Researcher: The target is the LPS export ABC transporter periplasmic protein LptC, from a Flavobacteriales bacterium.

Target sequence: MLRLFFILFLVSCTNNTDLVQDFVNIKLPAEEMTDAEILHTKDGKLKVKISANKITRYKEKEPNIIFSDSLMVTFYDDSSNIESILKSEKAFIDNKKNIMLATGNVILTNNINMLNSEELIWDRQKNIIYTEEKVKIQTKKELILGEGFKSNPNFTEYEITKISGIFNLNNK

Starting minibinder: SSDWTVEVRVEPNPKKPGHVIVYLKISNDTSIFFVRFSIPAADDFDDQLAKLPDSIELVLLIPDWLDGDDN

Structure prediction before any mutation:
Amino acid sequence: MLRLFFILFLVSCTNNTDLVQDFVNIKLPAEEMTDAEILHTKDGKLKVKISANKITRYKEKEPNIIFSDSLMVTFYDDSSNIESILKSEKAFIDNKKNIMLATGNVILTNNINMLNSEELIWDRQKNIIYTEEKVKIQTKKELILGEGFKSNPNFTEYEITKISGIFNLNNK
Amino acid sequence: SSDWTVEVRVEPNPKKPGHVIVYLKISNDTSIFFVRFSIPAADDFDDQLAKLPDSIELVLLIPDWLDGDDN
């Protein structure tokens, strides 16, 4: 039995609420959705928001979901405040590996630190963000260059596998 | 995976003629996902209904992935 096909607004015709669709032509179902936003709440608290200008799925491939044209992931703290933000040009979810791979000018930032890399991997089950690629981390006082990175999604605890440089940004 | 309840609302996209905005509320006992995206409008109502399940099925993979962090 199908899961409950729960509530279809399609019969709503009120002036005050939903403009139930203008019965305009919808072309064949897009494998693409545009201007997408997904906001997750759990037990009444904000957890994660994912947005992208385009989401794509290919029917004949693994159910990989591709985010393109400005991926943004917002991670919230226990008080429903924004704690960190992940940005990239592209990302996809690999359901078999249970990861999201973000690529293209990837930035992970919070109020204190900013990381730049060509890729970051978000492992949902382990609740970590990592890469084996080159990273640059800018703090208020330091610029850190390295290869290999691992962090919690909130970017409050991190490690760099192979540091290649640390530069003090302090001006006196 | 979890059993999800899905509520759907569709309205014309004022910024993108020929498109509709789909709003989904996807929920279980503890989690609620609020989802919004745009797709092209269908030729008629029955064609619109026939296409929405594919879009909903795609989007449900994301809640299943995100909600699994309490495992």

Modeller: Every structure and binding outcome here is computed, not measured.

Researcher: Suppose the binder carries p.Trp65Phe. Does it become a poorer binder?

Modeller: No, a better one, the prediction says. Helix residue 65 lies against the target's Ile93, Asn98, Ile99, Met100, Trp122 and Arg124. Phenylalanine keeps that packing, losing tryptophan's hydrogen bond to the Asn98 backbone while its own backbone bonds to Arg124. Binder Glu57 also gains a salt bridge to target Arg57, so the smaller ring may let the helix settle better. This candidate becomes the incumbent.

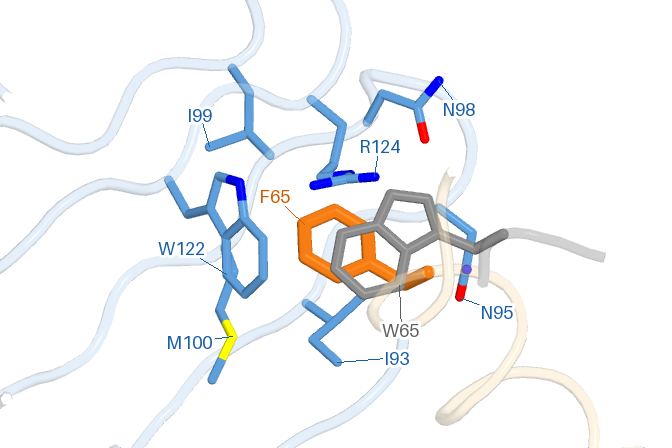
p.Trp65Phe beside target Ile93, Met100, Trp122 and Arg124, with the old side chain gray, the new one orange and target residues blue. Only one of the repeated predictions is pictured each time, with dashes for its possible hydrogen bonds; some don't hold up in repeat predictions, and the text doesn't count them.

Researcher: Is binding impaired by p.Phe37Leu/p.Glu57Lys/p.Ile62Phe?

Modeller: Yes, it is predicted to be impaired. Leu37 keeps its strand contacts with target Met33 and Ala36, but Lys57 loses the salt bridge, putting a positive charge where a negative one complemented target Arg57. In the helix, Phe62 retains target Phe67 and reaches Ile93, yet gives up Ile38, Ile50, Ile55 and Ile65. Either loss could matter.

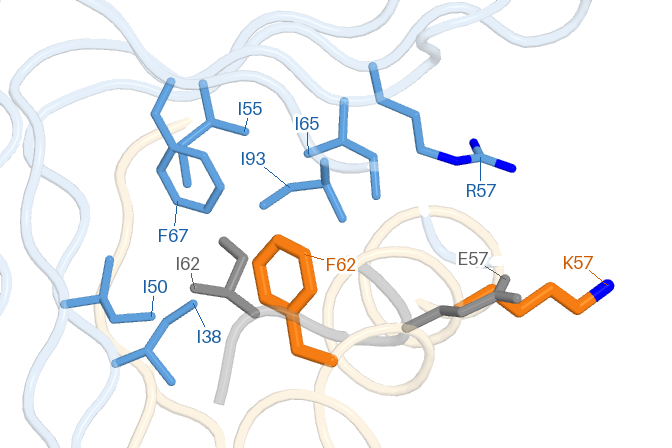
p.Ile62Phe and p.Glu57Lys, with target Ile38, Ile50, Arg57 and Phe67.

Researcher: Characterise the effect of p.Val35Thr/p.Arg36Tyr/p.Phe37Trp.

Modeller: Very unfavourable: modelled binding suffers greatly. All three sit in the binder strand that pairs with the target. Tyr36 replaces a salt bridge to target Glu37 with a hydrogen bond and packing, while Thr35 and Trp37 keep their predecessors' partners. A polar threonine against target Ile38 may be costly, but the contacts don't explain so large a drop.

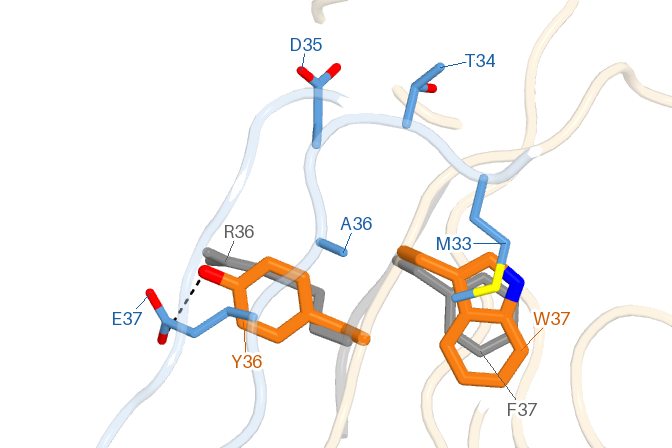
p.Phe37Trp and p.Arg36Tyr near target Met33, Ala36 and Glu37, with the old binder laid onto the new pose.

Researcher: Would p.Ser2Glu/p.Pro40His/p.Leu58Trp bind weaker than the incumbent, or stronger?

Modeller: Weaker, most likely. Binder positions 2 and 40 have no lasting target contact before or after. Trp58 keeps leucine's partners, target Met33, Ile55, Arg57 and Ile65, and adds a hydrogen bond to Glu31. However, the neighbouring Glu57 loses its salt bridge, perhaps displaced by the bulky ring.

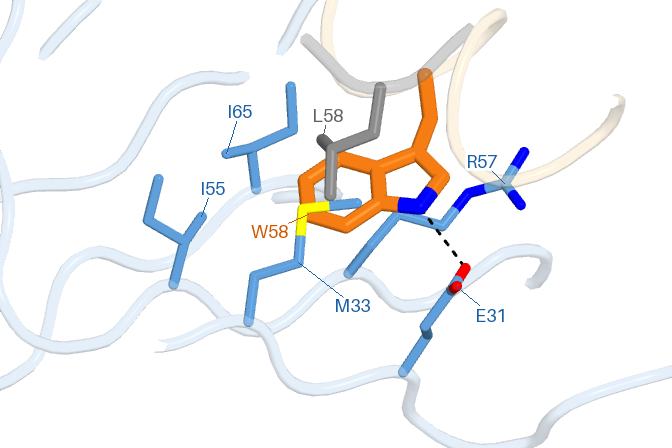
p.Leu58Trp among target Glu31, Met33, Ile55, Arg57 and Ile65.

Researcher: Does binding survive p.Ser1Asp/p.Ser27Thr/p.Phe65Trp intact?

Modeller: No, it is expected to weaken. Positions 1 and 27 stay clear of the target. The restored tryptophan regains its bond to the target's Asn98 backbone, but binder Leu58, Val59 and Ile62 lose packing on target Ile55, Ile38 and Ile50, respectively. That fits the earlier suggestion that phenylalanine seats the helix better.

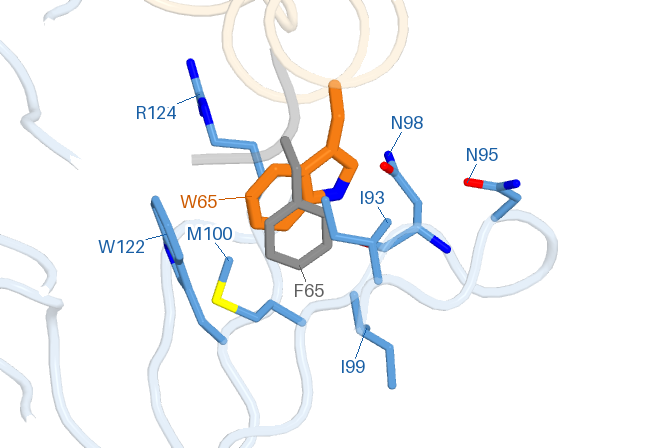
p.Phe65Trp beside target Asn98, Met100, Trp122 and Arg124.

Researcher: With p.Val35Glu/p.Arg36Tyr/p.Ala50Val, would this be a poorer binder?

Modeller: Yes, a poorer one in the model, with a shifted pose. Glu35 still lies on target Ile38, but a carboxylate suits that hydrocarbon surface less than valine does. Tyr36 again trades away the salt bridge to target Glu37, and binder Phe34 comes off target Leu39. Position 50 remains outside the interface.

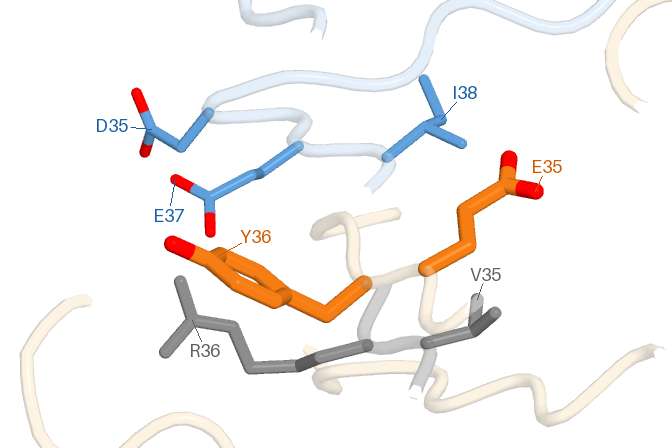
p.Arg36Tyr and p.Val35Glu, with target Asp35, Glu37 and Ile38.

Researcher: Does p.Trp4Ile/p.Phe34Glu/p.Arg36Lys impair binding?

Modeller: Yes, predicted binding is impaired, and the pose shifts. Glu34 keeps the backbone bond to target Leu39 but loses the ring's packing on it. Lys36 rests against target Glu37 without arginine's salt bridge. Position 4 makes no steady target contact, although removing a tryptophan could affect the binder's own fold.

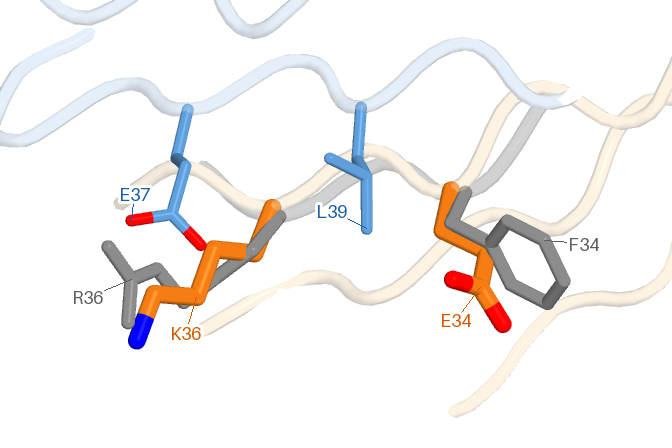
p.Arg36Lys and p.Phe34Glu beside target Glu37 and Leu39, with the old binder laid onto the new pose.

Researcher: How would you characterise p.Ser31Asp/p.Phe37Tyr/p.Ile62His?

Modeller: Unfavourable: computed binding suffers. Asp31 preserves the hydrogen bond to target His40, and Tyr37 still covers Met33 and Ala36. His62, though, leaves the target's cluster of isoleucines and Phe67, only grazing Asn98 and Arg124 as the pose moves. A polar ring replacing a hydrophobic anchor is the likeliest cause.

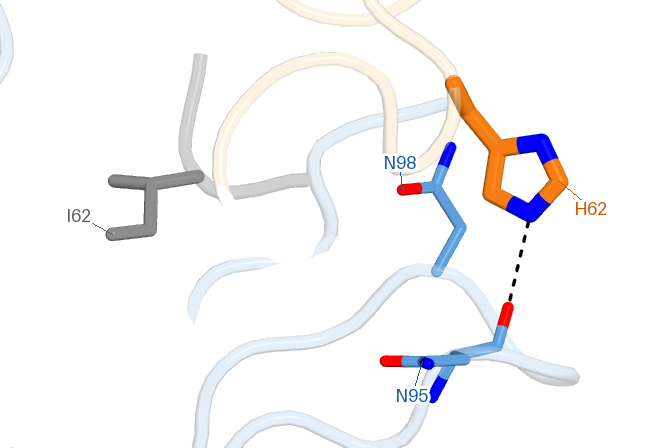
p.Ile62His near target Asn95 and Asn98, with the old binder laid onto the new pose.

Researcher: Is p.Phe34Trp/p.Ile39Asn/p.Pro40Ala weaker or stronger than the incumbent?

Modeller: Weaker, by prediction. Trp34 retains both backbone bonding and packing with target Leu39, and position 40 still has no steady partner. Asn39 only brushes target Met33, where isoleucine packed, and binder Lys16 loses its hydrogen bond to target Thr34. The end of the strand probably needs a nonpolar side chain against that methionine.

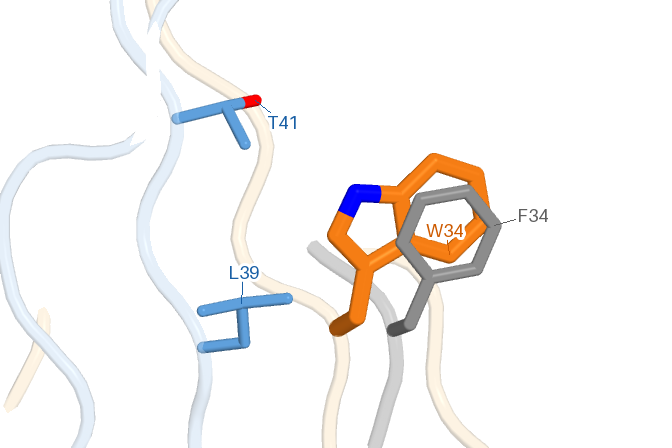
p.Phe34Trp beside target Leu39 and Thr41.

Researcher: Does binding come through p.Leu58Phe intact?

Modeller: No, it weakens in the model. Phenylalanine keeps all of leucine's partners and adds target Glu31 and Thr56, so the contacts don't explain the decline. Since the tryptophan candidate also falls behind, this helix position may fit leucine better than an aromatic ring.

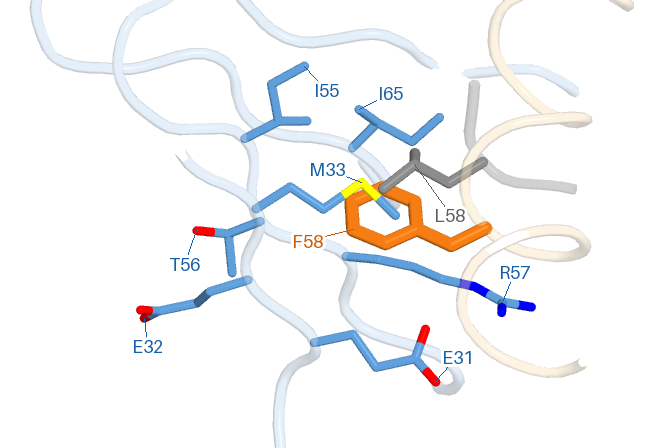
p.Leu58Phe among target Glu31, Met33, Ile55, Thr56, Arg57 and Ile65.

Researcher: Suppose p.Phe33Trp is present. Is the binder poorer?

Modeller: Yes, it is predicted to be poorer. Either ring at this strand position packs on target His40. With tryptophan, however, binder Val59 loses target Ile38, and binder Ile62 loses target Ile50 and Ile55. The larger ring may nudge the helix off its hydrophobic seat.

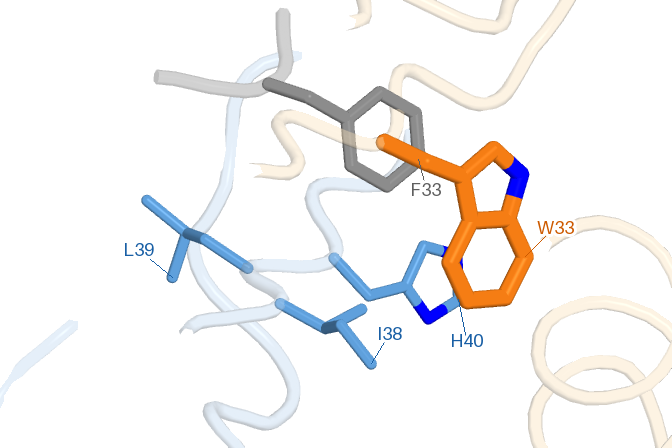
p.Phe33Trp beside target Ile38, Leu39 and His40.

Researcher: Is binding impaired by p.Ser31Ala/p.Leu61Trp/p.Leu66Tyr?

Modeller: Yes, severely, according to the prediction. Ala31 has no hydroxyl to bond with target His40. In the helix, Trp61 moves from target Ile65 and Asn95 to Ile93 and Asn98. Tyr66 abandons leucine's pocket of target Ile50, Val73, Phe75 and Trp122. The pose shifts, suggesting that the bigger rings don't fit, though no single substitution can be blamed.

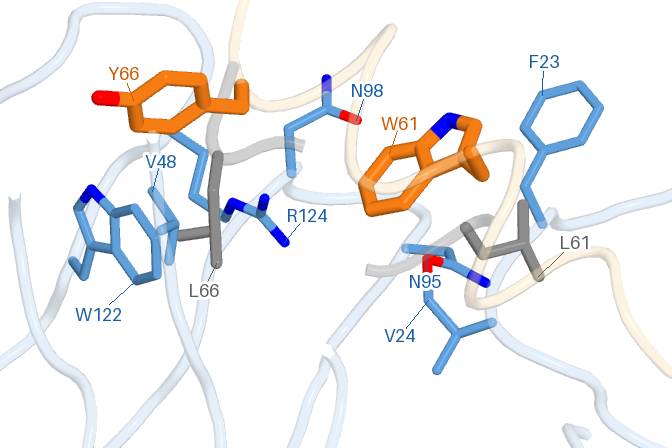
p.Leu61Trp and p.Leu66Tyr near target Val48, Asn98, Trp122 and Arg124, with the old binder laid onto the new pose.

Researcher: Characterise the effect of p.Phe34Leu/p.Ala50His/p.Ile56Ala.

Modeller: Unfavourable: expected binding drops. Leu34 holds the backbone bond to target Leu39 but no longer packs on it, and binder Glu57 loses its salt bridge. Helix positions 50 and 56 don't engage the target, although trimming Ile56 could loosen the binder's own packing.

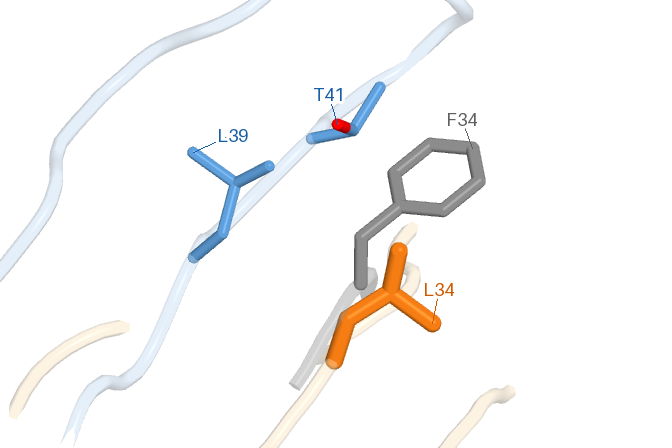
p.Phe34Leu beside target Leu39 and Thr41.

Researcher: Would p.Val59Tyr/p.Leu61Phe/p.Phe65Tyr bind weaker or stronger?

Modeller: Weaker, most likely, and in a different pose. Position 59 leaves target Met33 and Ile38, position 61 leaves Ile65 and Asn95, and both new rings just skim Arg124. Tyr65 has no lasting target contact at all. Together, the extra bulk and hydroxyls seem too much for this helix face.

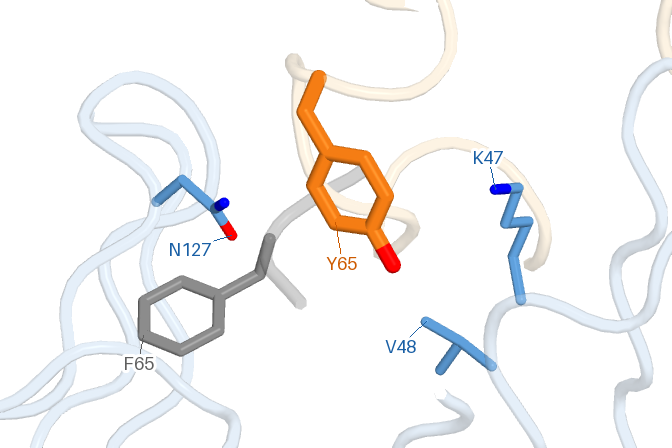
p.Phe65Tyr with target Lys47, Val48 and Asn127, the old binder laid onto the new pose.

Researcher: Does binding survive p.Arg36Lys on its own?

Modeller: Yes, predicted binding is about unchanged, and the incumbent stays. Lysine keeps the backbone bond to target Glu37 but loses the salt bridge, which therefore seems dispensable. The earlier decline with Lys36 probably comes from its companions, p.Trp4Ile and p.Phe34Glu.

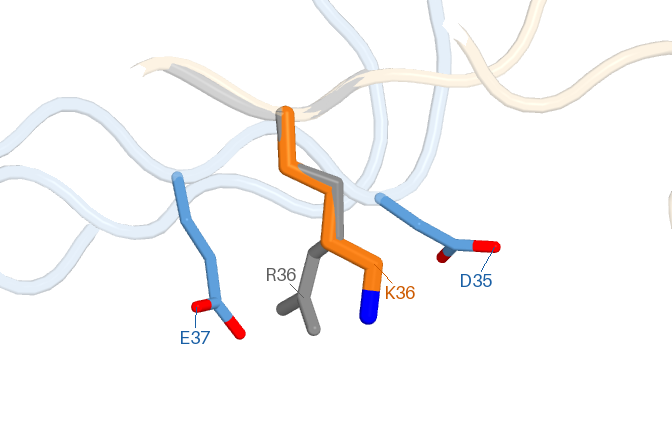
p.Arg36Lys beside target Asp35 and Glu37.

Researcher: With p.Arg36Lys/p.Asp54Glu/p.Ser55Phe, does the binder become poorer?

Modeller: No, it is predicted to be better, and all three are carried forward. Lys36 packs on target Glu37. In the helix, Glu54 loses aspartate's salt bridge to target Lys59 and remains near the like-charged Glu31. Phe55 trades a backbone hydrogen bond to Glu31 for packing on target Met33. Since Lys36 alone is neutral, the gain probably involves the helix pair. Covering the methionine is a plausible reason, but Phe55 is never tried alone.

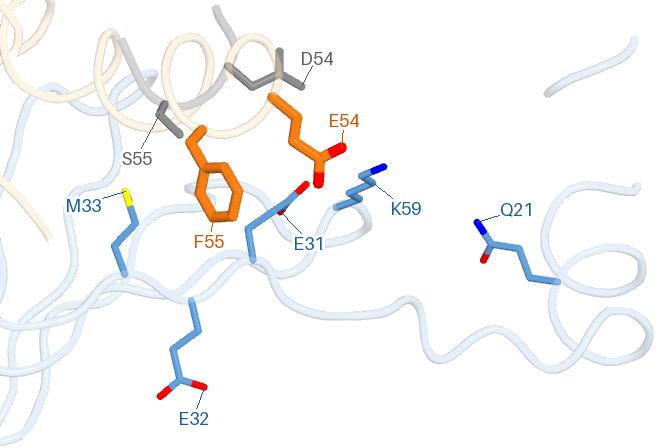
p.Asp54Glu and p.Ser55Phe near target Glu31, Met33 and Lys59.

Researcher: Which design is best overall?

Modeller: That last candidate, which differs from the start by p.Arg36Lys/p.Asp54Glu/p.Ser55Phe/p.Trp65Phe. It is predicted to bind far better than the starting design, with a confidently modelled interface.

Final sequence: SSDWTVEVRVEPNPKKPGHVIVYLKISNDTSIFFVKFSIPAADDFDDQLAKLPEFIELVLLIPDFLDGDDN

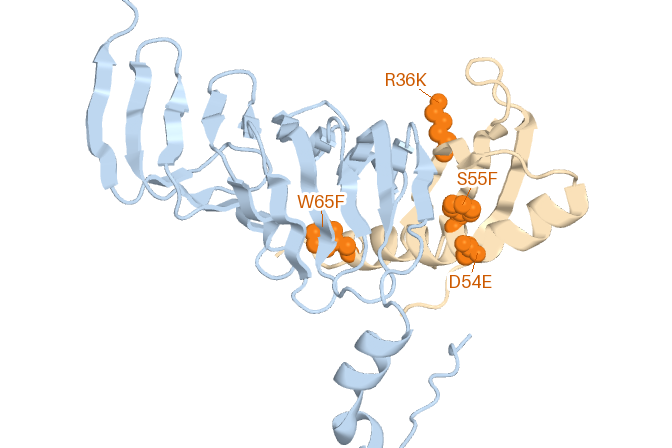
The final complex, with the target pale blue, the binder pale orange and the side chains that differ from the start as orange spheres.

Researcher: What does this target want from a binder?

Modeller: The predictions favour a paired strand with a hydrophobic helix alongside. Binder residues 32, 34, 36 and 38 make backbone hydrogen bonds along the target's Thr34 to Thr41 stretch. On that strand, the best design has Ser31 and Phe33 at target His40, Phe34 on Leu39, Val35 on Ile38, and Phe37 and Ile39 on Met33. Arginine or lysine serves at position 36.

In the helix, the predictions favour aliphatic side chains at 58, 59, 61, 62 and 66, with Ile62 against target Ile38, Ile65 and Phe67, and Leu66 against Ile50 and Trp122. Phenylalanine is preferred to tryptophan at 65, beside target Ile93 and Met100, and phenylalanine at 55 probably helps by covering Met33.

They disfavour enlarging Phe33 or Leu58, each shown by a single substitution. Less certainly, because those changes come in groups, avoid polar side chains at 34, 35, 39 and 62, and aromatic rings at 59, 61, 62 and 66. Close fit appears to matter more here than extra bulk.